# Reading a minibinder interface on a DUF4251 protein

The target is a DUF4251 domain-containing protein from Bacteroidales, possibly just one domain of it. Its binding site combines strands, surrounding loops and a bit of helix, and the 63-residue minibinder meets it mainly through helix 1.

Target sequence: MHRKTLILLMLFASLTGAAQTTNKSTTTSGQNQEIITLLSKIDTLMAINNELLEHLEINTSLKGRYKLYKTDNIYTFLQLDTKTGKIDQVQWSLDSDKEGSMTINSDDLSFGMGYGSGSFELYPTQNIYQFILIDKTDGRKWHVQWGLSETKRWIRRMY

Starting binder: MTKEEKLQQQPVLGNIHLAKKEFKASGESIDKLDELEDAVEEAESSEEIIELVEDFVSDYLNQ

Every structure and every verdict on binding here is computed rather than measured. Each mutant is made from the template, meaning the best design so far, and compared with it.

## The first turns of helix 1 and outlying positions

Q: Binder K6 lies against target D97 and K98, forming a salt bridge with D97, while binder loop residue E28 grazes target K4. How does a mutant with K6→I and E28→D fare?

A: It scores below the template. I6 touches only K98, D28 has no lasting contact, and the binder shifts, losing contacts at target Q91 and D72. The missing salt bridge is a plausible cause, though the replacements are not tested separately.

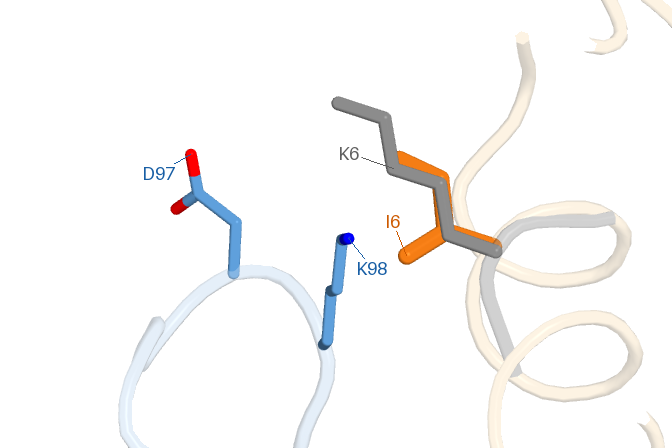
K6→I beside target D97 and K98, with the old side chain gray, the new one orange and target residues blue. Here and below, any dashes link polar atoms that lie close in one sampled model; only those that persist from model to model count as bonds in the text.

Q: Binder K3 hydrogen-bonds to the target backbone at D97 and E99, and V53, in helix 3, brushes target F12. What follows from K3→V with V53→D?

A: The score is about level, so the template stays. V3 loses those bonds, while D53 hydrogen-bonds to target Y129 and touches L148. The binder also moves, gaining some contacts and losing another, so the effects may cancel.

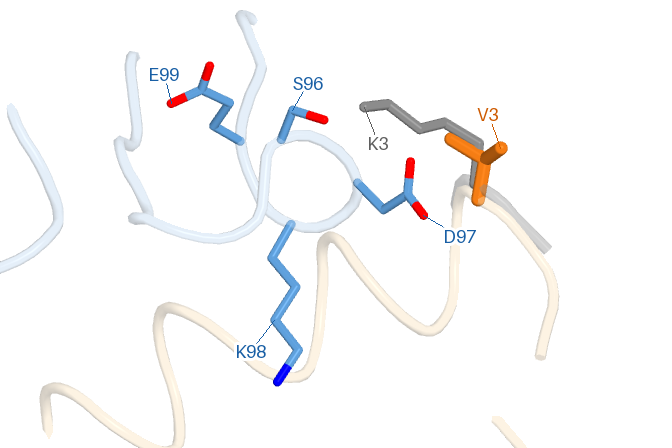
K3→V near target S96, D97, K98 and E99.

## The middle of helix 1

Q: Binder P11 rests on target Q91 and L148, and its backbone hydrogen-bonds to N73. Binder G14 lightly touches target N73, I74 and Y75. What do P11→A and G14→N do together?

A: This mutant scores far below the template and has no reliable predicted placement. Asparagine may crowd a spot where glycine needs little room, but the pair cannot tell us which replacement is responsible.

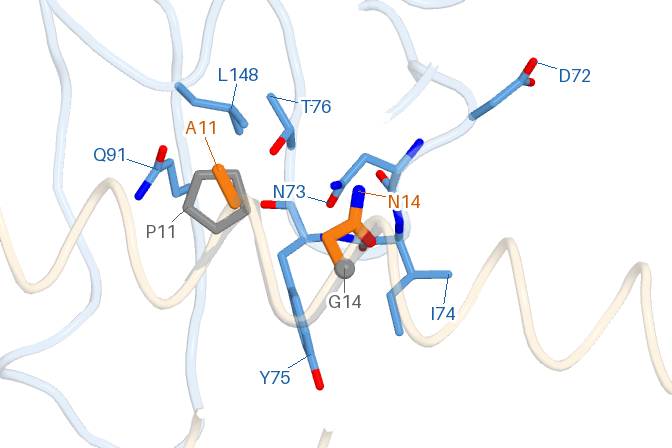
P11→A and G14→N laid onto the earlier pose, near target N73, I74, Y75, Q91 and L148.

Q: What about P11→A alone, at the binder position touching target N73, Q91 and L148?

A: It scores above the template and takes its place. A11 keeps the backbone bond to N73 but gives up the packing as the binder shifts. The contacts do not explain the gain, though alanine generally suits a helix better than proline. The previous drop now points to G14→N.

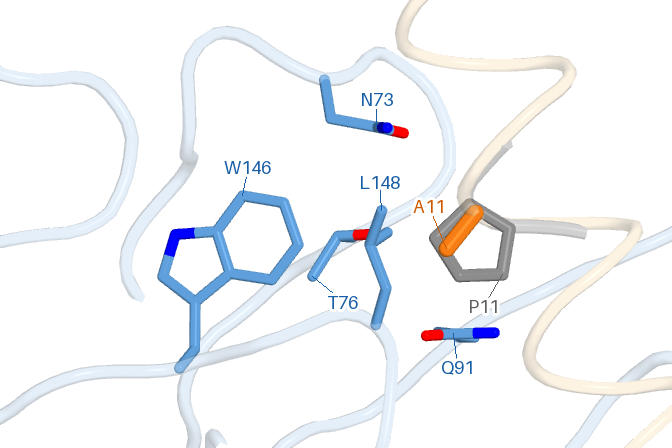
P11→A among target N73, T76, Q91, W146 and L148.

Q: Binder A11 bonds to target N73 through its backbone, and binder N15 hydrogen-bonds to N73 and Y129. Where do A11→F and N15→L leave the design?

A: Far below the template, with no trustworthy pose. Phenylalanine may be too bulky here, and leucine's side chain cannot make hydrogen bonds. Either could be responsible.

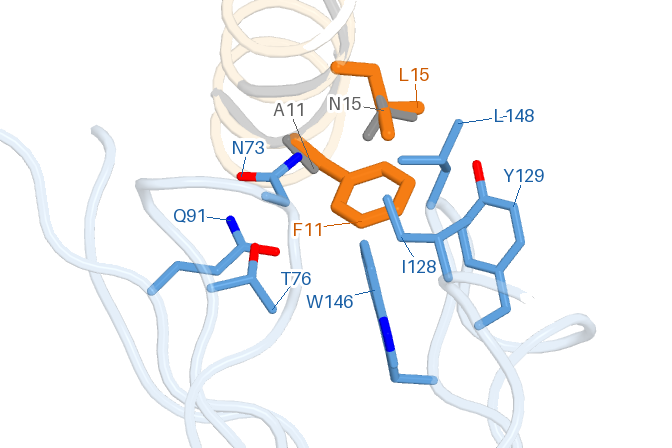
A11→F and N15→L laid onto the earlier pose, near target N73, Q91, Y129 and L148.

Q: Binder G14 now just skims target N73 and Y75. What does G14→S do?

A: The mutant scores far below the template, again without a dependable pose. Since serine and asparagine both fare poorly, the helix probably passes too close to this target loop to allow a side chain.

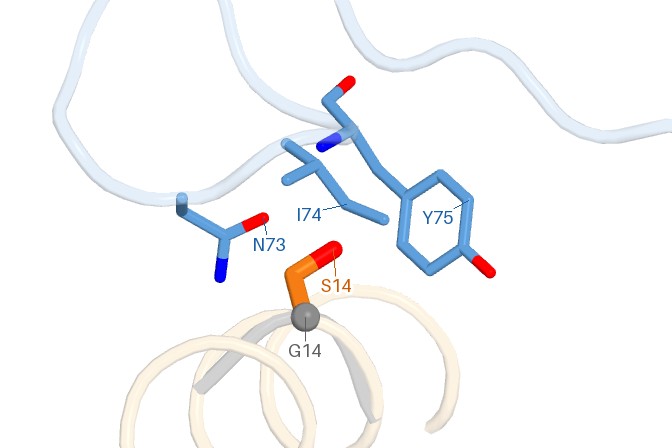
G14→S laid onto the earlier pose, beside target N73, I74 and Y75.

## Along the target's strands and neighboring loops

Q: Binder Q9 grazes target K98. Binder Q10 nestles against target Y75, S93 and K98, hydrogen-bonding to S93 and the W92 backbone. How do Q9→N and Q10→Y compare?

A: Together they score far below the template. Y10 keeps the packing and the S93 bond but loses the W92 bond. N9 makes no persistent contact, and binder Q8 loses its bond to the target's L148 backbone. Glutamine's amide may offer a geometry that tyrosine cannot copy, although Q9→N could contribute.

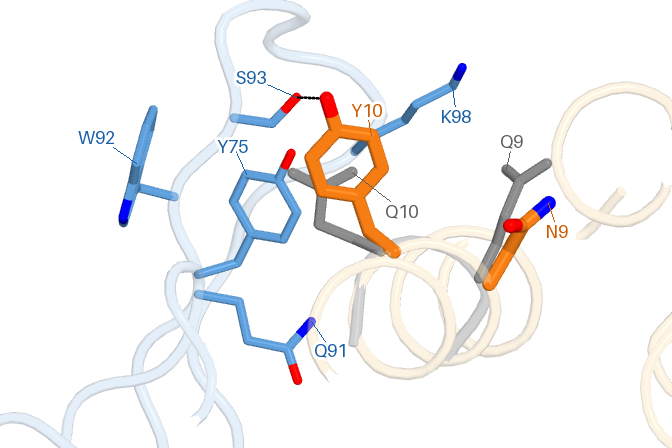
Q9→N and Q10→Y near target Y75, W92, S93 and K98.

Q: Binder L7 lies on target E99, G100 and M102, with a backbone bond to Q91, and binder L18 touches target D72. What comes of L7→F with L18→Y?

A: The pair scores above the template, and both replacements are carried forward. F7 keeps the backbone bond and spreads across target Q89, Q91, G100, S101 and M102, while Y18 adds target I128. Binder E4 gains contact with M102, and binder K3 loses a backbone bond to target S96. A flat ring plausibly suits the strand surface that glycine leaves open, but either replacement may supply the gain.

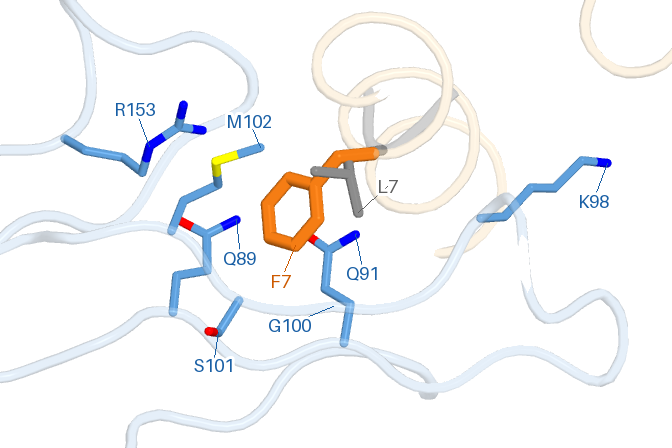
L7→F over target Q89, Q91, G100, S101 and M102.

Q: Binder F7 covers that strand surface from target Q89 to M102. What happens with F7→Q?

A: The score falls far below the template's, and the prediction settles on no convincing pose. A flexible, polar side chain probably cannot stand in for the broad nonpolar ring.

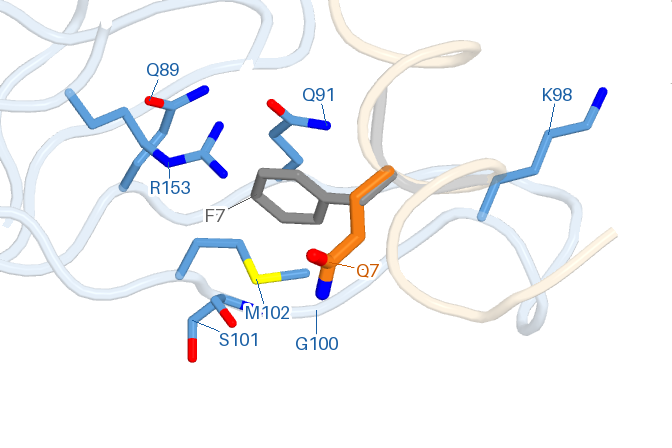
F7→Q laid onto the earlier pose, over target Q89, Q91, G100 and M102.

Q: Binder E4 leans on target M102. How does E4→Q score?

A: About even with the template, which is retained. Q4 makes the same contact, suggesting that the charge matters little here.

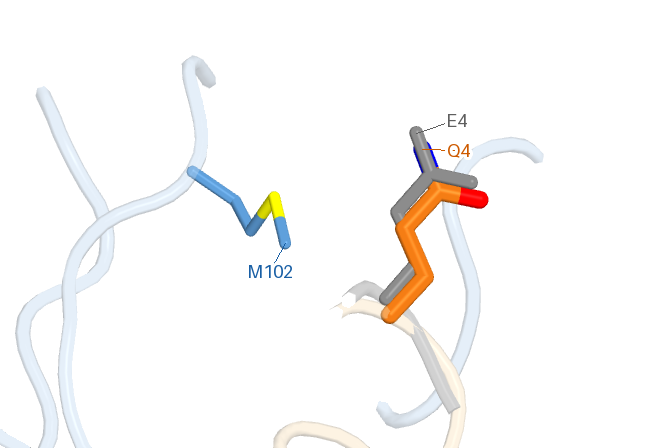
E4→Q beside target M102.

Q: Binder Y18 sits against target D72 and I128. What is the effect of Y18→F?

A: It scores on a par with the template and is not kept. F18 touches the same two residues, so the hydroxyl appears dispensable.

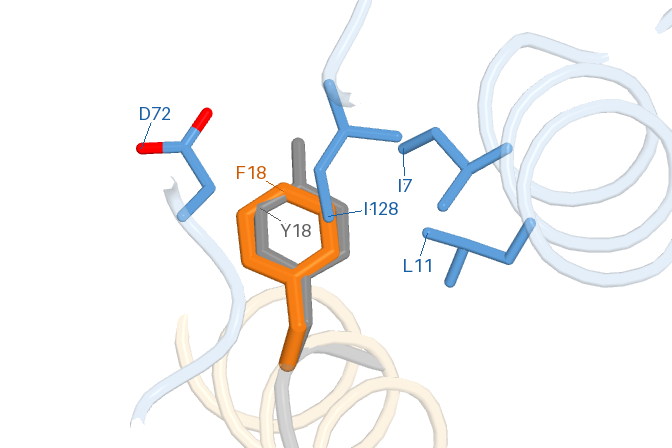
Y18→F near target D72 and I128, with the old binder laid onto the new pose.

Q: Binder F7 spans the target's strands, and the A11 backbone bonds to target N73. How does F7→L with A11→N fare?

A: It lands far below the template. L7 keeps its backbone bond but packs only against target E99 and M102, and binder E4 loses M102. N11 adds hydrogen bonds to target T76 and Q91 and packing against Q91 and L148, so new contacts alone do not ensure a higher score. Reduced strand coverage, the cost of burying a polar group, or both may be responsible.

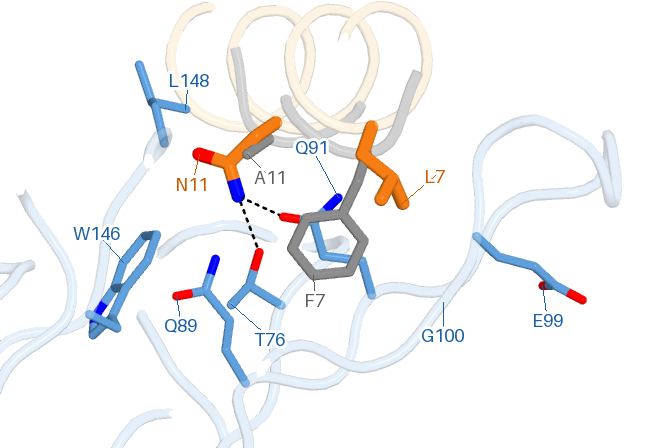
F7→L and A11→N near target T76, Q89, Q91, E99, G100 and L148.

## Around target Y129, L148 and Y75

Q: Binder V12 touches target L148, and binder N15 hydrogen-bonds to target N73 and Y129. What do V12→M and N15→I bring?

A: A score below the template's. M12 adds target F12 and L15, I15 lies against target L11, F12 and Y129, and binder Q8 and A11 pick up L148. Both hydrogen bonds from position 15 disappear, however. The extra nonpolar contact may not repay that loss, though M12 could also be a poor fit.

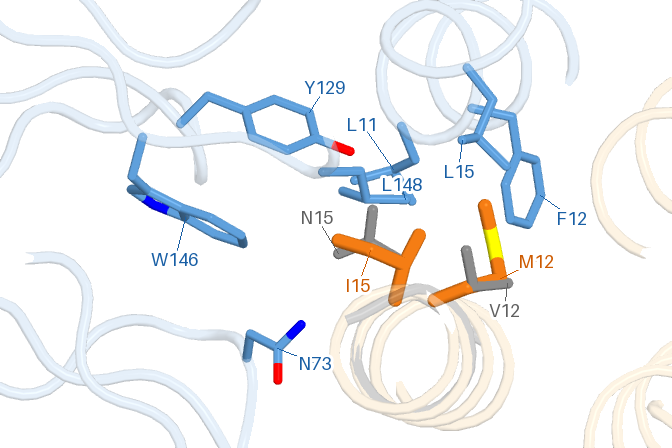
V12→M and N15→I near target L11, F12, N73, Y129 and L148, with the old binder laid onto the new pose.

Q: Binder L13 makes glancing contact with target Y75 and K98. What does L13→V change?

A: The score is essentially unchanged, and so the template stands. V13 settles against Y75, and binder K3 regains its bond to the target's S96 backbone. Either nonpolar residue seems acceptable here.

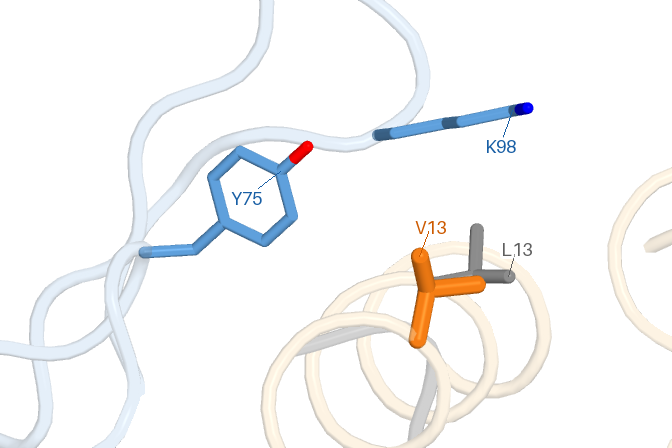
L13→V beside target Y75 and K98.

Q: What if L13→V, at that lightly touching position, is combined with N15→Q, at the binder residue bonded to target N73 and Y129?

A: This mutant scores below the template. V13 again meets Y75, and Q15 keeps both hydrogen bonds while packing against target Y129 and L148, but binder V12 loses L148. Because L13→V alone is neutral, N15→Q is the likely cause. Its extra length may disturb the fit.

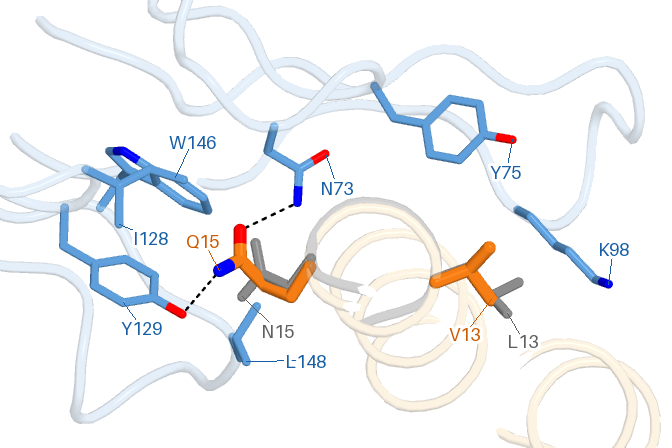
L13→V and N15→Q near target N73, Y75, Y129 and L148.

## The surface around target G100

Q: Binder F7 lies across target Q89, Q91, G100, S101 and M102. How does F7→H compare?

A: It scores far below the template. The binder shifts, H7 holds no stable target contact, and binder E4 loses M102. Histidine's ring is smaller and more polar, so aromatic character alone is apparently not enough.

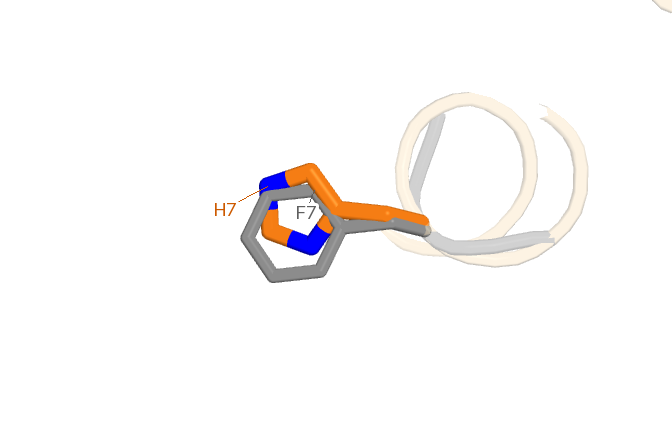
F7→H, with the old binder laid onto the new pose and no target residue close enough to draw.

## The whole interface

The best design carries L7→F, P11→A and L18→Y. It scores far above the starting binder, and its interface is predicted with confidence.

Final binder: MTKEEKFQQQAVLGNIHYAKKEFKASGESIDKLDELEDAVEEAESSEEIIELVEDFVSDYLNQ

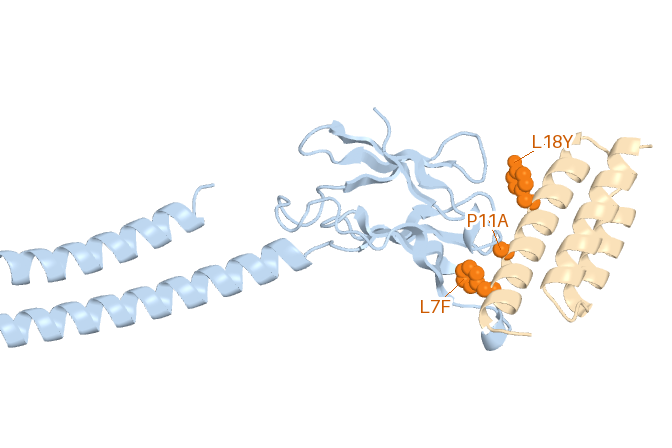
The final complex, with the target pale blue, the binder pale orange and side chains that differ from the start as orange spheres.

The predictions favor a binder helix with phenylalanine at position 7 covering the target's strands around G100, alanine at 11 with its backbone bonded to target N73, and glycine at 14 beside the same loop. They also favor keeping the binder's polar anchors: K6 paired with target D97, Q10 bonded to target W92 and S93, and N15 bonded to target N73 and Y129. The evidence for K6 and Q10 comes only from paired replacements.

There is more freedom at binder positions 4 (glutamate or glutamine), 13 (leucine or valine) and 18 (tyrosine or phenylalanine against target D72 and I128). The predictions argue against polar residues at 7, a side chain at 14 and a longer amide at 15. Less certainly, they discourage phenylalanine or asparagine at 11 and trading the hydrogen bonds at 15 for nonpolar contact.